# Minibinder substitutions against YfaZ

The target is YfaZ from Ectothiorhodospiraceae.

Target sequence: MFKRVLVGGFLATVLMSPAGADTLDAYLSQESAQLTYLTDSSRIGLGGADLSFGFFFNDDSDMMLSTGLSVAGVPAGDQPLTFGLGGKAYLGLIDDPDDNFQSLALGGEVRYTIPSNTPMYIAAEGYYGPRVTTFSDARDLLDLAVRYEVEVTPGARGFIGYRHLEADMDKRRDYKMDDHVHFGVRFNF

Starting binder sequence: SEEFDEFSEFVADLTREMLRLELRRLREAAGGSEEIERYIVALKELMELFDEPDAFFNALREAKQ

Predicted starting complex, target first:
Amino acid sequence: MFKRVLVGGFLATVLMSPAGADTLDAYLSQESAQLTYLTDSSRIGLGGADLSFGFFFNDDSDMMLSTGLSVAGVPAGDQPLTFGLGGKAYLGLIDDPDDNFQSLALGGEVRYTIPSNTPMYIAAEGYYGPRVTTFSDARDLLDLAVRYEVEVTPGARGFIGYRHLEADMDKRRDYKMDDHVHFGVRFNF
Amino acid sequence: SEEFDEFSEFVADLTREMLRLELRRLREAAGGSEEIERYIVALKELMELFDEPDAFFNALREAKQ
């Protein structure tokens, strides 16, 4: 049931999406996995920012949902670097000891385009939800990631990366929901 | 956990289906150019990674030792 609902939901979203505006990002690690759907924020009446929805699970049966807005741009002058700024809202459901938290985080990303015949990138991102915007059973949230990405085709980009996803829980300091190397694919369609 | 195993399989299955769709698009668009054949080979290699993710992680763990 759960698998069919998720597949049905993602397939319906893909079929209804405008061409060339949406991205599906999927990663697996030894003890965690995530699906992220990215689209243009005009779908909720904004514009000029990327809207994201993330669905995370780990081997400890924790679940985290996230939604975010980010803008990225390269200043005039053809730099191989792209900088982005954004915010994310997280909902964490921790299975043991059956806690939950919500966090509003600010952060950004840096992306370096490696010059080559095949487009390749090194990207890093980080988001921090401070104590004042983290609620319920956590005090803060730190979400850091780095990836090496290769455009395998114009519509599919493969990657290897590492994520450090940590919540400072009331009952457990520095709880790491993810701290592993992962790999995955990002699809543009 | 069982929930994670189910989610991991779902993520892998979805990724393979999306890669298969990309492969179909390339075959329909190309008619057999050398560049498109390289894309097809690369996609198939990527699909193999998602058939046995544990093999990748085991190799990575061995390298850390």
């Amino acid at each position: 049931m759960f698998k069919r609902v998720l597949v049905g939901g993602f397939l319906a979203t893909v079929l209804m999406s405008p061409a060339g505006a949406d991205t599906l990002d999927a990663y697996l690690s030894q003890e965690s996995a995530q699906l992220t759907y990215l689209t243009d924020s005009s779908r909720i009446g904004l514009g000029g920012a990327d809207l994201s929805f993330g669905f995370f699970f780990n081997d400890d049966s924790d679940m985290m949902l996230s939604t975010g807005l980010s803008v990225a741009g390269v200043p005039a002058g053809d730099q191989p670097l792209t900088f982005g700024l954004g915010g994310k809202a997280y909902l964490g459901l921790i299975d043991d000891p059956d806690d939950n938290f919500q966090s509003l985080a600010l952060g950004g990303e840096v992306r370096y385009t490696i010059p080559s015949n095949t487009p390749m990138y090194i990207a890093a991102e980080g988001y921090y939800g401070p104590r004042v915007t983290t609620f319920s059973d956590a005090r803060d949230l730190l979400d850091l990631a780095v990836r090496y990405e290769v455009e395998v085709t114009p519509g599919a980009r493969g990657f290897i990366g590492y994520r450090h996803l940590e919540a400072d829980m009331d009952k457990r300091r520095d709880y790491k929901m993810d701290d592993h190397v992962h790999f995955g694919v990002r699809f543009n369609f | 956990s069982e929930e994670f195993d189910e989610f991991s399989e779902f993520v892998a299955d979805l990724t393979r289906e999306m890669l298969r769709l990309e492969l179909r698009r390339l075959r329909e668009a190309a008619g057999g150019s050398e560049e498109i054949e390289r894309y097809i080979v690369a996609l198939k290699e990527l699909m193999e990674l998602f058939d046995e993710p544990d093999a990748f992680f085991n190799a990575l763990r061995e390298a850390k030792q």

All structures and outcomes here are computational predictions, and none has been tested experimentally.

## 1. K64R

K64R ranks level with the starting design, which remains the running best. Neither lysine nor arginine at this site in binder helix 2 makes lasting contact with the target.

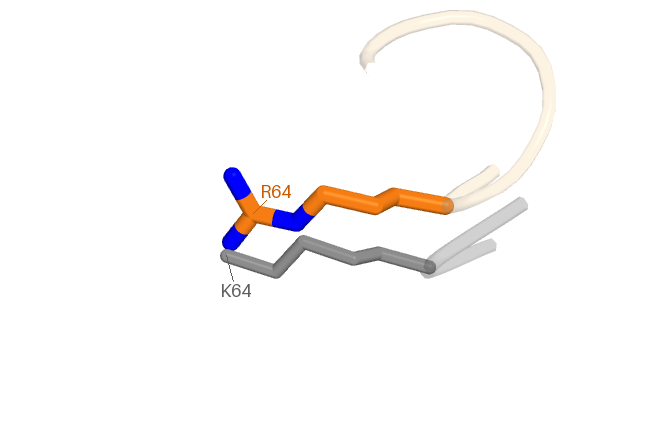
K64R, with no target residue near enough to draw; close-ups show the old side chain in gray, the new in orange and target residues in blue. In every panel, a dashed line is a polar contact in that particular model; the text follows the consensus of the predictions, so the two can differ.

## 2. Y39D

Y39D is predicted to be harmless but brings no gain, and is not kept. In binder helix 2, tyrosine lies against target V152, T153 and P154, whereas the shorter aspartate only grazes V152 and T153. The aromatic ring appears dispensable.

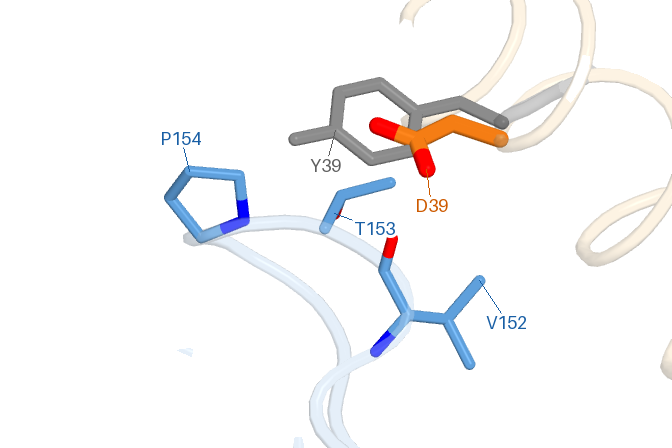
Y39D beside target V152, T153 and P154.

## 3. F57M

With F57M, predicted affinity holds steady and the running best stands. Methionine in binder helix 2 retains phenylalanine's contacts with target S29 and F183 but not Q30. A flexible hydrophobic chain seems an adequate replacement, although neighboring binder residues lose some packing.

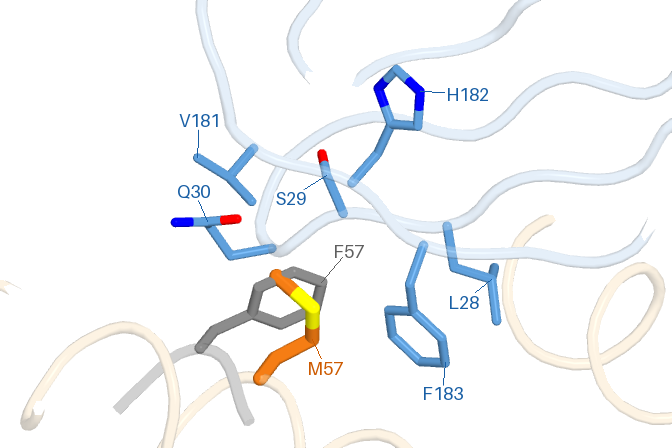
F57M among target S29, Q30 and F183.

## 4. E22Q

E22Q leaves the ranking essentially unchanged and is set aside. Glutamate in binder helix 1 hydrogen-bonds to target T153 and the G155 backbone. Glutamine keeps the T153 bond and rests against G155 and F187, suggesting that the charge is unnecessary.

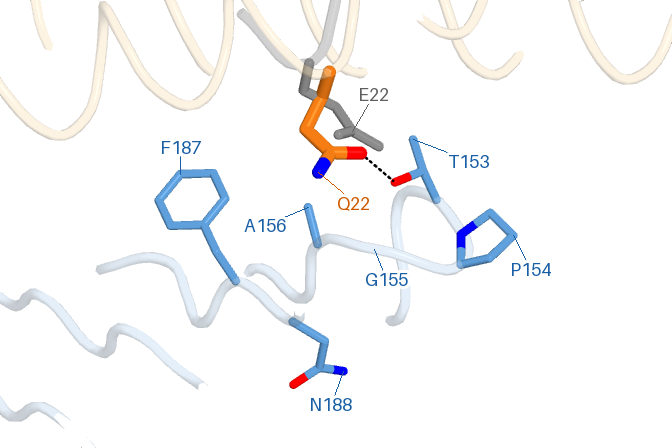
E22Q near target T153, G155 and F187.

## 5. F4L

Predicted affinity barely moves with F4L, so phenylalanine stays. Leucine in binder helix 1 covers the same target E31, S32, F57, N58 and D59, giving up Q30. Binder S1 loses some hydrogen bonding, perhaps offset because binder D5 no longer sits near the like charge of target D59.

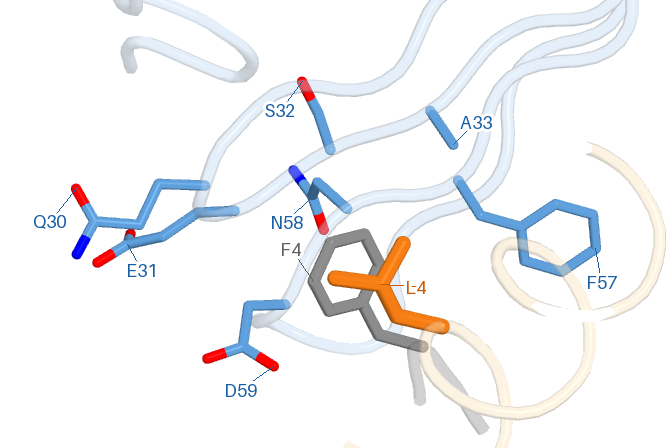
F4L with target Q30, E31, S32, F57, N58 and D59.

## 6. Y39Q

Y39Q ranks higher and becomes the running best. Of tyrosine's target partners, glutamine retains only T153. Elsewhere, binder E6 gains a salt bridge to target R4, and binder F7 reaches target V7 and F55. A neutral polar chain may suit this strand-to-loop junction better than tyrosine or aspartate, but the local contacts do not explain the gain.

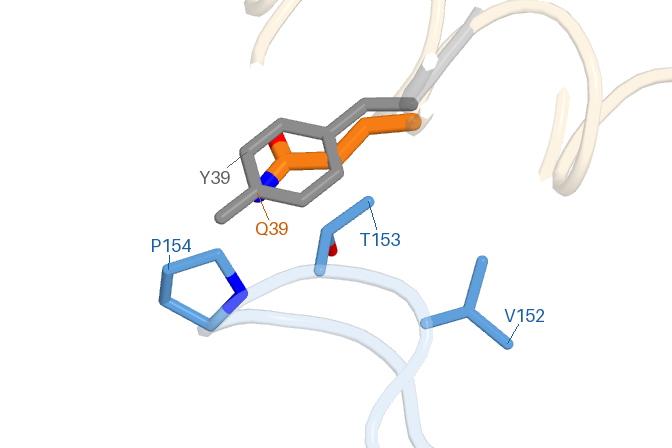
Y39Q next to target V152, T153 and P154.

## 7. V11A+M18E+E22S

V11A+M18E+E22S has no clear effect on predicted affinity and is not carried forward. Along binder helix 1, A11 keeps target L35 but loses L28, and E18 lies against target F187 and F189 as methionine did. Binder S22 forfeits the hydrogen bonds to target T153 and G155, so these appear nonessential in this combination.

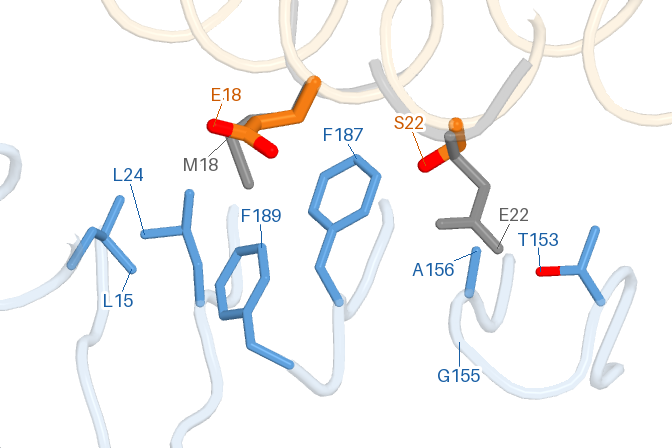
M18E and E22S near target T153, G155, F187 and F189.

## 8. L49T

Predicted affinity falls with L49T, and leucine is retained. Both side chains in binder helix 2 touch target F183. Threonine is shorter, more polar and less favorable in a helix, so it probably covers the aromatic ring less well.

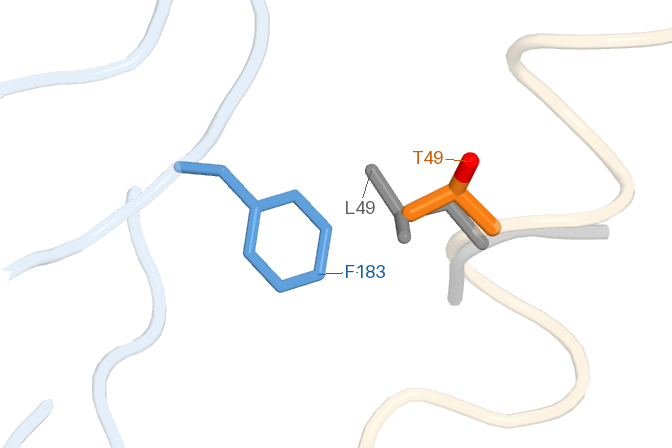
L49T beside target F183.

## 9. F7I

F7I ranks alongside the running best without replacing it. Phenylalanine in binder helix 1 spans target V7, A33, F55 and F57, while isoleucine reaches only F57. The contacts do not show why this loss is tolerated.

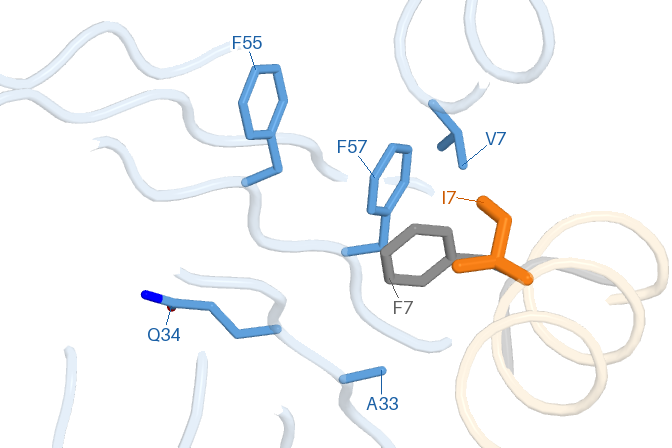
F7I among target V7, A33, F55 and F57.

## 10. F4I+A12D+Q39D

F4I+A12D+Q39D ranks far lower and is discarded. Binder I4 loses target Q30 and E31, and binder S1 loses some hydrogen bonding to target D59. Binder D12 presses a charge against hydrophobic target L28, which alanine only brushed. Binder D39 trades glutamine's packing against target T153 for glancing contacts.

Shielding a carboxylate from water beside leucine could be costly, as could undoing Y39Q, but no substitution can be blamed individually.

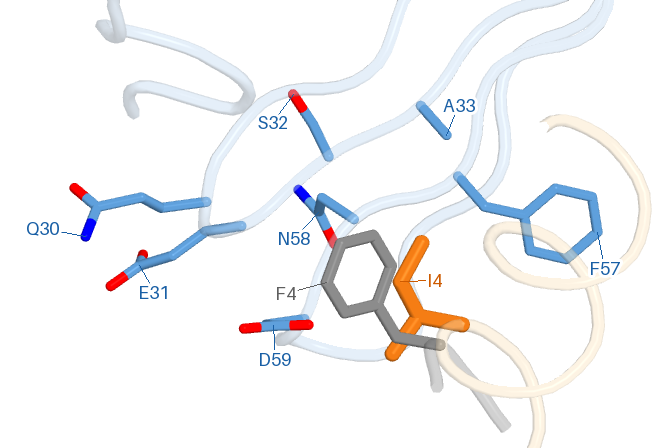
F4I with target Q30, E31, S32, F57, N58 and D59.

## 11. L49A

L49A is predicted to be harmful and is dropped. Alanine scarcely reaches target F183, and the salt bridge from binder E6 to target R4 disappears. Since alanine favors helices, the decline with both smaller residues points to lost hydrophobic bulk more than to helix stability.

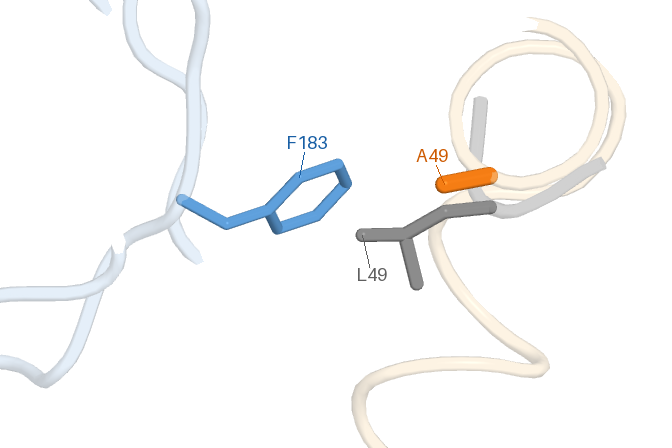
L49A facing target F183.

## 12. E6R+P53V+K64R

With E6R+P53V+K64R, predicted affinity rises, making this the running best. In binder helix 2, R64 forms salt bridges with target E31 and D59, where lysine had no persistent partner. Binder V53 keeps proline's contact with target F183 but loses L28, which binder F57 now reaches. In helix 1, E6R turns the salt bridge with target R4 into a like-charge approach.

Replacing proline may regularize helix 2 and help arginine reach the acidic patch. K64R alone had no clear effect in design 1, however, and the gain can only be credited to the combination.

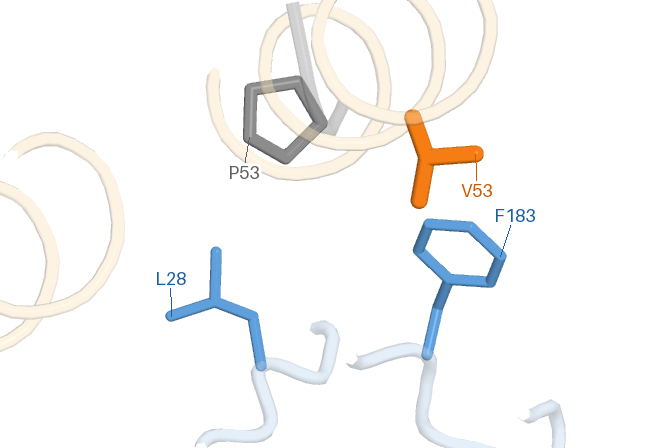
P53V near target L28 and F183.

## 13. L19M

L19M makes little difference to predicted affinity and is not adopted. Leucine in binder helix 1 touches target V185 and F187. Methionine keeps only F187, apparently enough for a similarly hydrophobic residue.

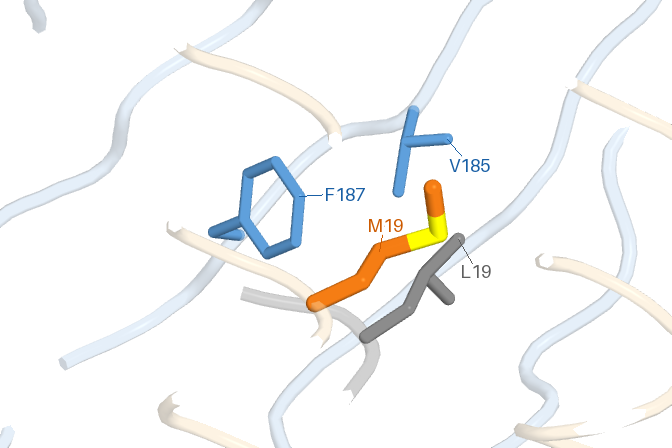
L19M beside target V185 and F187.

## 14. E3H+E17A+E62A

The ranking holds with E3H+E17A+E62A, as does the running best. Binder H3 rests against target F57 as glutamate did, binder A17 gains contact with target L11, and binder position 62 stays off the interface. Together, these acidic side chains seem to contribute little.

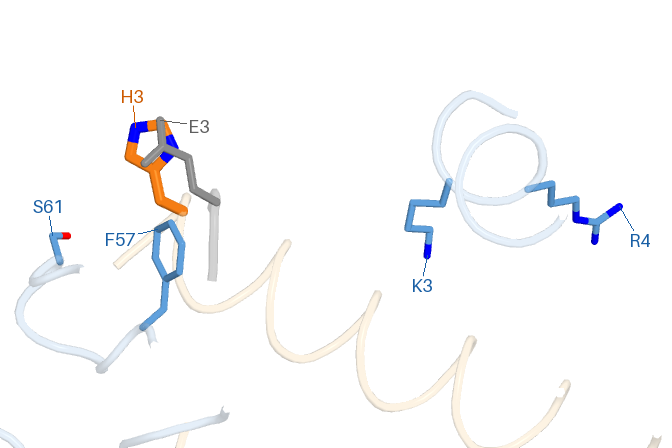
E3H near target K3, R4, F57 and S61.

## 15. E3H+L19M+E34P

E3H+L19M+E34P is predicted to be neutral and is not kept. Binder H3 only skims target F57, and binder M19 again keeps target F187 while losing V185. Position 34, in binder helix 2, has no stable target contact as glutamate or proline, which may explain the tolerance.

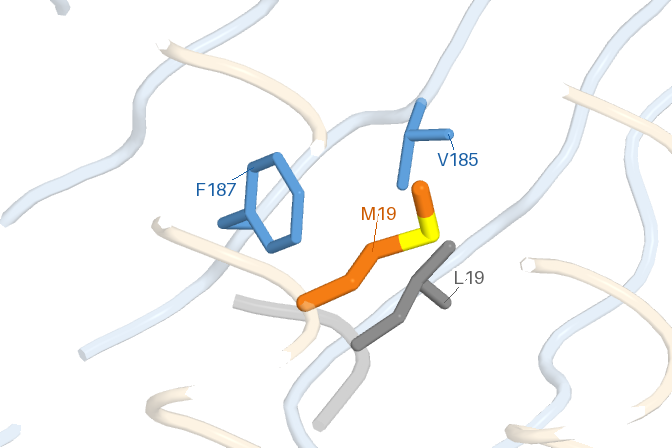
L19M with target V185 and F187.

## Overall best design

Design 12 is the overall best. It carries E6R+Y39Q+P53V+K64R and ranks far higher than the start, with a confidently predicted interface.

Final binder sequence: SEEFDRFSEFVADLTREMLRLELRRLREAAGGSEEIERQIVALKELMELFDEVDAFFNALREARQ

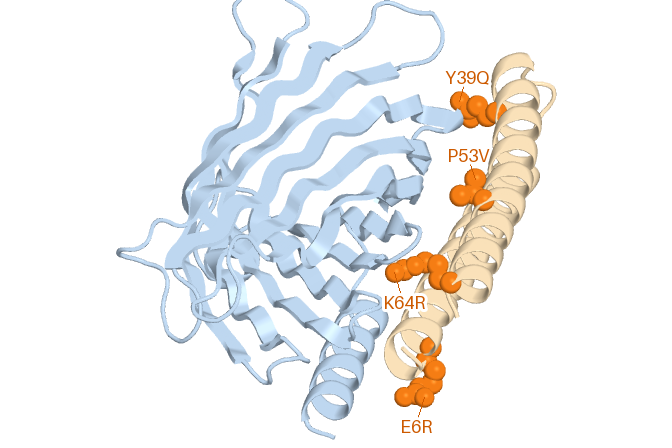
The final complex, with the target pale blue, the binder pale orange and side chains that differ from the start as orange spheres.

## What the predictions favor

The predictions favor hydrophobic coverage of the target's strands. In helix 1, binder F4 and F7 meet target F57, binder F10, V11 and L14 meet L35, and binder T15, M18 and L19 meet F187. In helix 2, binder L46 covers target V185, while binder L49, F50 and V53 gather around target F183. Position 49 is the clearest preference, with leucine ranking above both threonine and alanine. Binder positions 4, 7, 19 and 57 each accept another hydrophobic residue.

At the polar margins, the predictions favor glutamine at binder position 39, beside target T153. Arginine at binder position 64 pairs with target E31 and D59, but is favored only as part of E6R+P53V+K64R. Binder position 22 tolerates loss of its charge. The changes to avoid are a small or polar replacement for binder L49 and the combination F4I+A12D+Q39D, which among other effects places an acid against target L28.